Q: The target is a conjugal transfer protein from Bacillota, possibly just one domain of it: MTKTASNGTVDSDTVQEVTEFLETFFTFYPTAPDKELAYYVKDNALPPIRRNYIFSELINPVFQKSGHQLQVWISVKYRDETTKGEQISQYVLTLEKDMNWMIVQ

The starting binder is a nanobody, numbered sequentially along its chain rather than by an antibody scheme: QVQLVESGGGLVQAGGSLRLSCAASGYTSSIYAMGWFRQAPGKEREGVAAMYLRSGYKLYADSVKGRFTISRDKGKNTVYLQMDSLKPEDTATYYCAATSGGFFGDDDAQWGQGTQVTVSS

Folding the sequences together gives this model.
Amino acid sequence: MTKTASNGTVDSDTVQEVTEFLETFFTFYPTAPDKELAYYVKDNALPPIRRNYIFSELINPVFQKSGHQLQVWISVKYRDETTKGEQISQYVLTLEKDMNWMIVQ
Amino acid sequence: QVQLVESGGGLVQAGGSLRLSCAASGYTSSIYAMGWFRQAPGKEREGVAAMYLRSGYKLYADSVKGRFTISRDKGKNTVYLQMDSLKPEDTATYYCAATSGGFFGDDDAQWGQGTQVTVSS
Repeated sequence: MTKTASNGTVDSDTVQEVTEFLETFFTFYPTAPDKELAYYVKDNALPPIRRNYIFSELINPVFQKSGHQLQVWISVKYRDETTKGEQISQYVLTLEKDMNWMIVQ
Repeated sequence: QVQLVESGGGLVQAGGSLRLSCAASGYTSSIYAMGWFRQAPGKEREGVAAMYLRSGYKLYADSVKGRFTISRDKGKNTVYLQMDSLKPEDTATYYCAATSGGFFGDDDAQWGQGTQVTVSS
């Protein structure tokens, strides 16, 4: 995914806030129950993966503002506790903020 | 293994403000999130606000968005809930909670004693 000028059109406070949201979400995403996931994901927009993964880092996020939404292209690095290796998963997410950030696509 | 000491409740008129605090002590290295639940008589306990201590991320219940603000002391396991524009429906016992996982779905939370908030009309 080619990094665009979208980071230059999204202010630094928003980038910080979204980064905090995504780090929190991906920490719990692999194992969290549906009750917890509902605070991050609207209408099952991103299915649970139910894997023994430990979040490690976000890799090369690219943000693009689109109206009231934020498009995010990102790779997520996990440690896979079953294999003891690394897992890198790619996501294209649409986020909205209505007081809290939510993944809507 | 974790002790939570909360304070700051009281009686206030509608439209007023209160600030709750909660300090964690003991084996605090296991705490991922701190925040508040509340329970009014005859109602189920509901989550109010959470702070994820590692990331700094904050979550709020829909009913308090825009009115309540959670914050923390840097380098300490103390969180605060600033409650502004209080309404009679905010009347409840407010419980500080600390969790080792996600705040709103974690059945193994550590709980404080609770502090009463009463908002008169």

How does it sit on the target?

A: All structures and binding changes here are computed, not measured. In CDR2, Y52, S55, Y57 and L59 meet the target's helical residues E20, F21, T24, F28, E36, Y39 and Y40, along with N100 and W101. CDR1's Y32 rests on target F28, and the CDR3 backbone hydrogen-bonds to target E36. Framework residues Y60 and K65 reach the target's D98–N100 loop.

Q: What happens with Y52F, Y57K, L59N and F104L in the binder?

A: This mutant is predicted to bind far worse. It has no reliable pose, so only the old contacts can guide us. Y57 lies against target E20, F21 and T24, while L59 and F104 lean on target Y39. Reshaping so much nonpolar surface may be the cost, but no single mutation can be blamed.

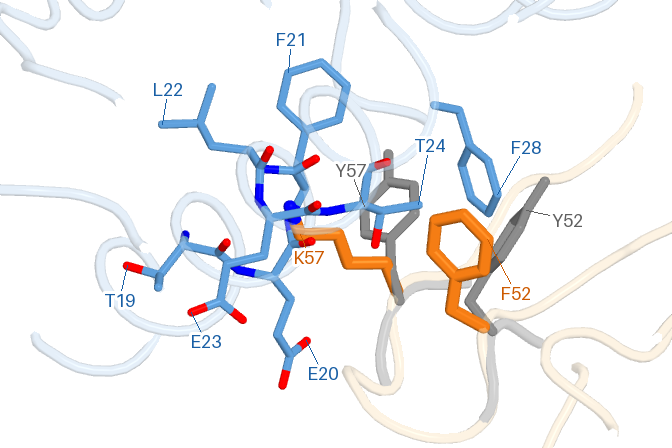
Y52F and Y57K overlaid on the baseline pose near target E20, F21, T24 and F28, with old side chains gray, new ones orange and target residues blue. The close-ups each come from a single predicted structure, whose polar contacts are dashed; the text follows the consensus of the predictions, so the two can differ.

Q: And Y52M with S55D?

A: Predicted affinity decreases sharply, and the model cannot place the binder with confidence. Methionine removes the ring that covers target T24 and F28. Aspartate replaces a hydrogen-bond partner of T24 and may be repelled by the target's nearby E20 and E23.

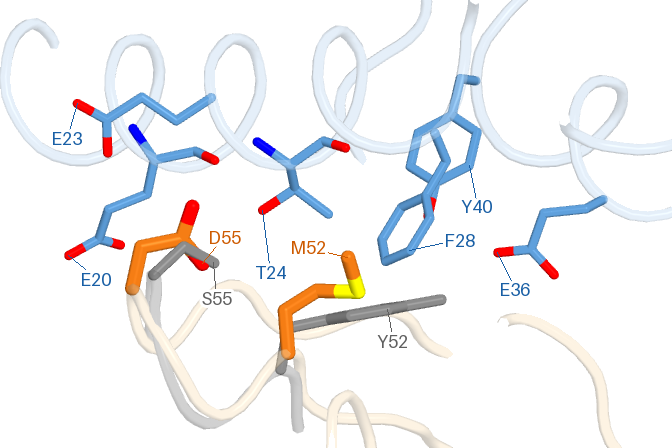
Y52M and S55D overlaid near target E20, T24 and F28.

Q: What about Y32F and G102V?

A: The pair is predicted to be strongly deleterious. Y32 rests on target F28, and CDR3's G102 only grazes F28 and E36. A branched valine might crowd that spot, though the pose is too uncertain to tell.

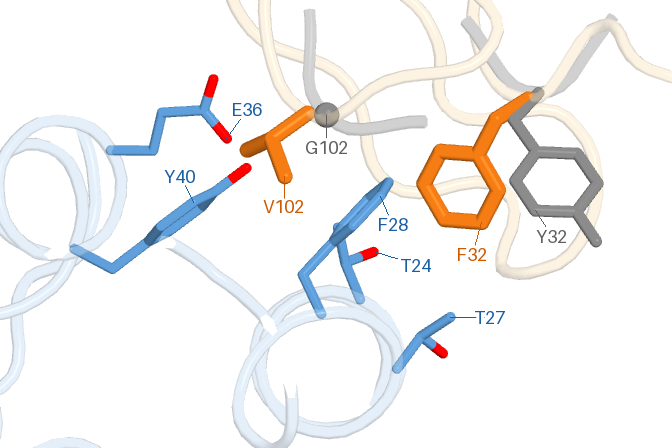
G102V and Y32F beside target F28 and E36.

Q: How do S55N, Y57S, G101V and F104I fare?

A: By the model, this mutant is much less likely to bind, and no dependable pose emerges. Serine is too short to cover target E20 and F21 as Y57 does, or to reach the backbone of target W101. The other mutations alter residues touching target T24, F28 and Y39, so the cause may be shared.

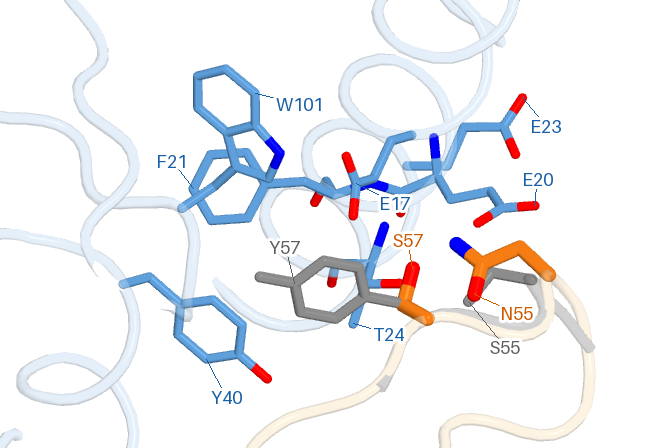
Y57S and S55N overlaid near target E20, F21, T24 and W101.

Q: Suppose L59E is paired with F103K?

A: The predicted effect is strongly negative, leaving the binding geometry unresolved. L59 nestles against target Y39, Y40 and N100, where a charge would probably pay for shedding its water. F103 only brushes target E36, and any attraction lysine has for that acid does not rescue the pair.

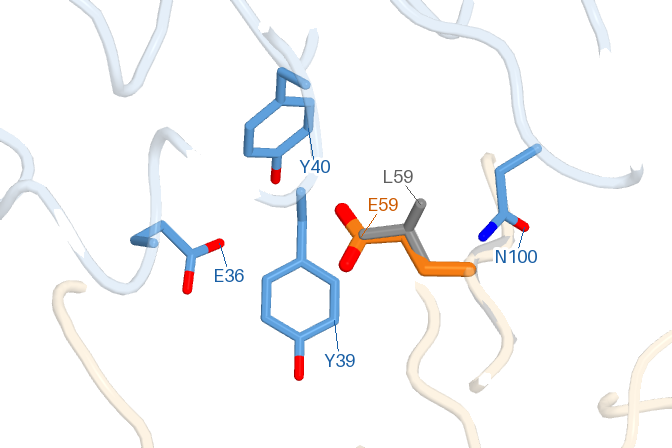
L59E overlaid near target Y39, Y40 and N100.

Q: What do Y57N and G101W do?

A: Predicted affinity drops steeply, with no trustworthy pose. Asparagine lacks the broad face Y57 presents to the target helix. Tryptophan also puts great bulk where a glycine just skims target F28, so either could be responsible.

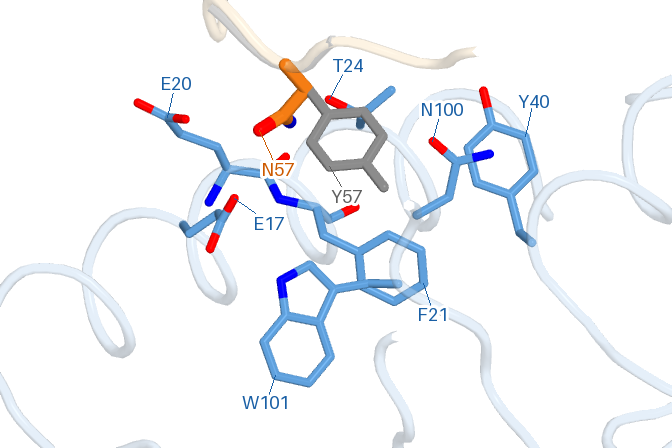
Y57N overlaid near target E20, F21 and W101.

Q: Take G56S, F103Y, F104L and G105D.

A: Together they are predicted to be highly deleterious, and the binder's placement becomes uncertain. G56 has no lasting target contact and F103 very little. The backbones of F104 and G105, however, hydrogen-bond to target E36, and an aspartate there could repel that glutamate.

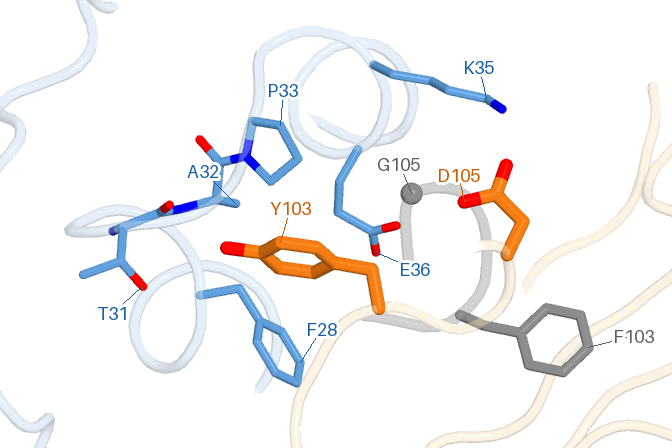
F103Y and G105D overlaid near target P33, K35 and E36.

Q: What about Y52D and S55G?

A: The mutant is predicted to bind much worse and finds no convincing pose. Aspartate trades the ring on target T24 and F28 for a negative charge near E36. Glycine removes the hydroxyl that bonds to T24. Both plausibly weaken CDR2's hold.

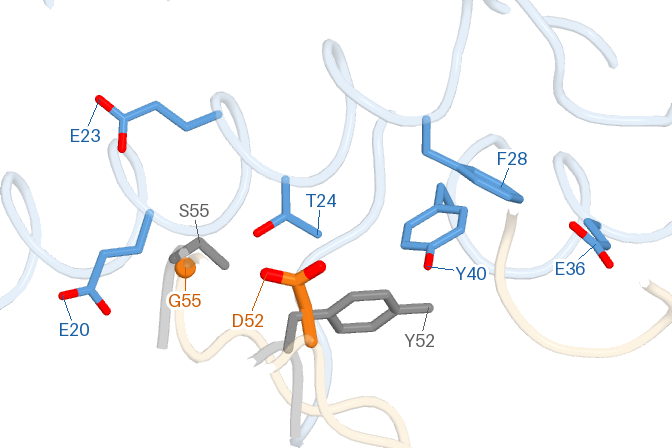
Y52D and S55G beside target T24, F28 and E36.

Q: And Y32P with F103W?

A: The predicted effect is large and negative, with no settled pose. Proline gives up Y32's ring against target F28 and may distort CDR1. F103's faint contact with target E36 says little about tryptophan's part.

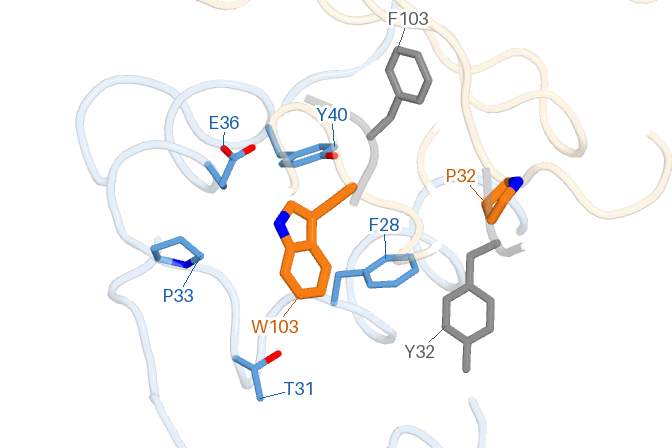
F103W and Y32P beside target F28, P33 and E36.

Q: How about Y57F, K58L, G102L and F104I?

A: This mutant is far less likely to bind, by the model, and cannot be placed reliably. Phenylalanine keeps Y57's ring but lacks the hydroxyl for bonding to the backbone of target W101. K58 hardly meets target N100, while leucine at 102 may be too large, and isoleucine removes the ring on target Y39.

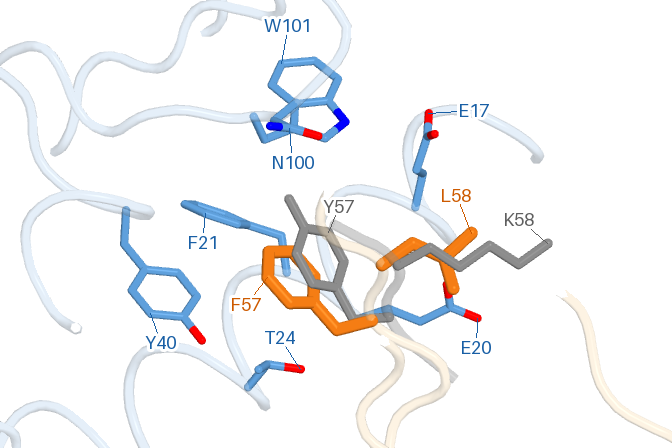
Y57F and K58L overlaid near target F21, N100 and W101.

Q: What comes of Y57T, K58R, L59F and F104L?

A: Predicted affinity decreases greatly, and the pose is in doubt. Threonine would cover less of target E20 and F21. Phenylalanine keeps position 59 nonpolar, but may not fit leucine's place against target Y39 and Y40.

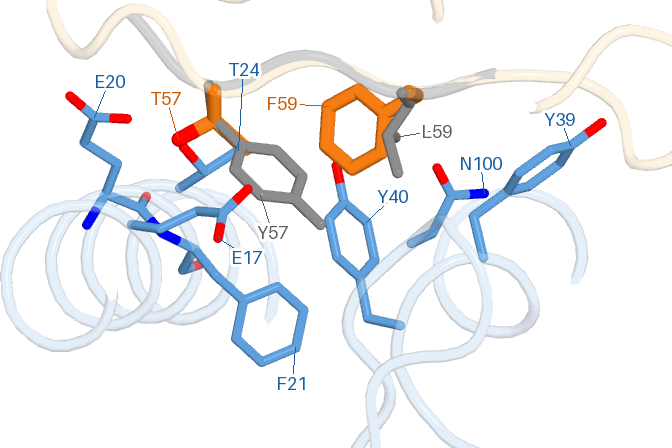
L59F and Y57T overlaid near target F21, Y39 and Y40.

Q: And Y52F, Y57D, L59Q and F103I?

A: The set is predicted to be severely deleterious, without a credible pose. Aspartate swaps Y57's ring for an acid beside target E20, and glutamine makes the contact with target Y39 and Y40 polar. Those are plausible causes, though neither is isolated.

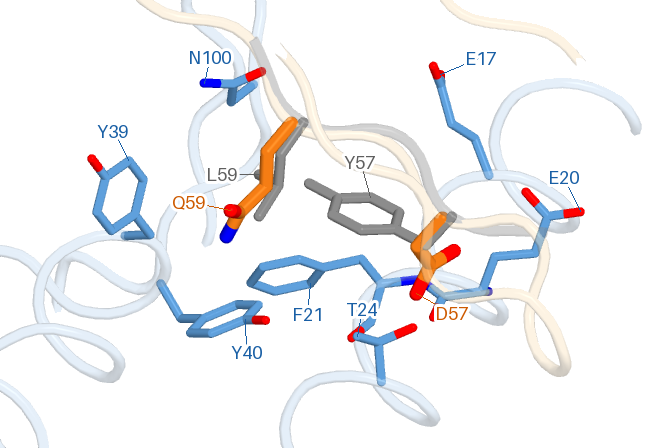
L59Q and Y57D overlaid near target E20, Y39 and Y40.

Q: What about Y52F, S55T, G102A and G105A?

A: This mutant is predicted to bind better and becomes the baseline. F52 still covers target T24 and F28 but gives up the hydrogen bonds to E36 and Y40, so these appear dispensable here. T55 keeps the bond to T24 and adds contact with target E20. A102 now sits against target F28 and E36, and A105 retains the backbone bond to E36. Added methyl groups may fill small gaps, though the credit belongs to the set.

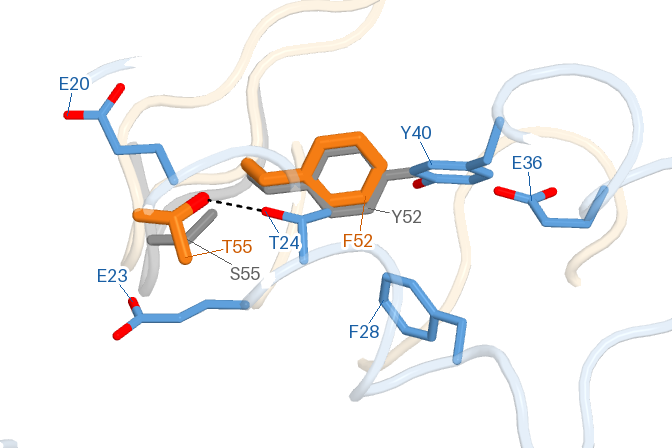
Y52F and S55T beside target E20, T24 and F28.

Q: On that baseline, what do R54F and D106G do?

A: Predicted affinity increases, and both are carried forward. R54 has no steady contact, whereas F54 lies across target T24, T27 and F28, extending the nonpolar interface. Position 106 stays off the target before and after. The new ring is the likelier explanation, but it is not tested alone.

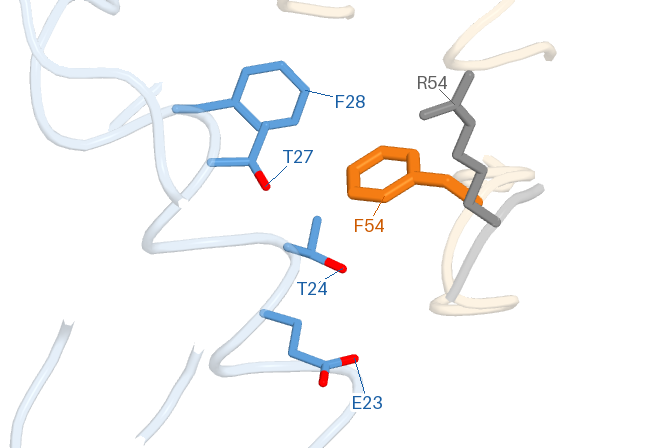
R54F beside target T24, T27 and F28.

Q: And adding Y32L and L53T?

A: The pair is predicted to be beneficial and joins the baseline. L32 rests on target F28 as the tyrosine does, and neither leucine nor threonine at 53 holds a target contact. Y57 even loses its packing on target T24. The contacts do not explain this gain.

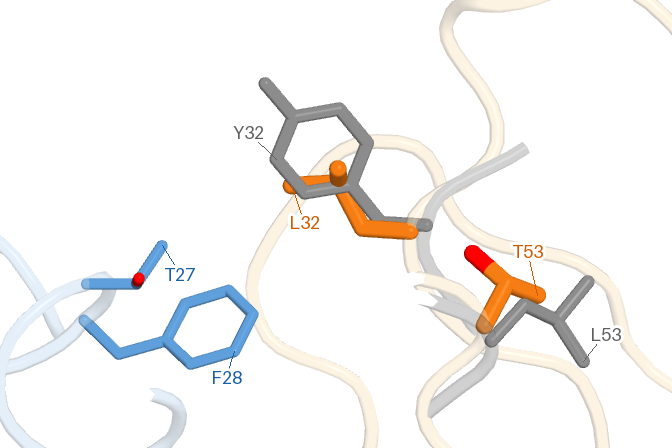
Y32L and L53T beside target T27 and F28.

Q: What about F54H, Y57M, L59D and F103Y?

A: The predicted effect is strongly negative, with no firm pose, so the baseline stands. Histidine makes the ring on target T24, T27 and F28 more polar. Methionine cannot reproduce Y57's bond to target W101, and aspartate brings charge against target Y40. F103's bond to target E36 uses its backbone, so tyrosine's role is unclear.

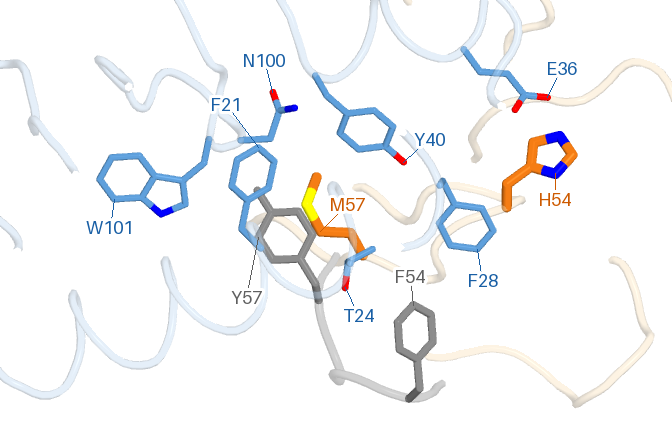
Y57M and F54H beside target F21, T24, F28 and W101.

Q: Which design is best overall?

A: The one carrying Y32L, Y52F, L53T, R54F, S55T, G102A, G105A and D106G. It has a confidently modelled interface and is predicted to bind far better than the start: QVQLVESGGGLVQAGGSLRLSCAASGYTSSILAMGWFRQAPGKEREGVAAMFTFTGYKLYADSVKGRFTISRDKGKNTVYLQMDSLKPEDTATYYCAATSGAFFAGDDAQWGQGTQVTVSS

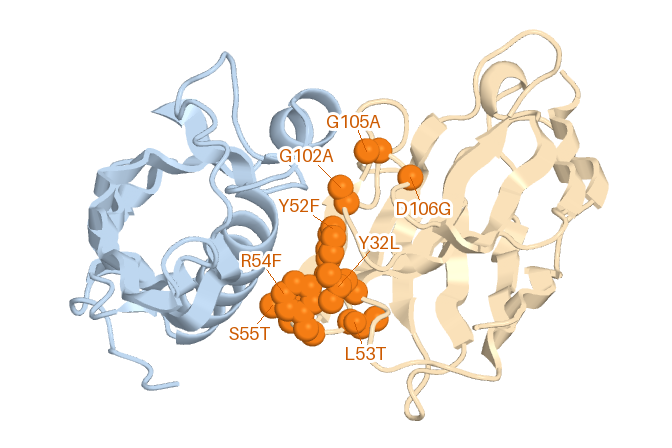
The whole final complex, with the target pale blue, the binder pale orange and side chains that differ from the start as orange spheres.

Q: What does this target want from a binder?

A: The predictions favor nonpolar cover around target T24, T27 and F28, supplied by the binder's F52, F54 and L32, with a small hydroxyl side chain at 55 bonding to T24. They favor keeping Y57 against target E20, F21 and W101, and L59 against Y40 and N100. Framework Y60 bonds to N100 through its backbone, and K65 forms a salt bridge with target D98.

In CDR3, the backbone at 103 to 105 holds target E36, with alanines at 102 and 105 and the F104 ring on target Y39.

The predictions argue against acids at 52, 55, 57, 59 or 105, and against anything larger than alanine at 101 or 102. Every mutant replacing Y57, L59, F103 or F104 is also predicted to bind far worse. Since mutations always come in groups, these warnings are inferences rather than verdicts on single residues.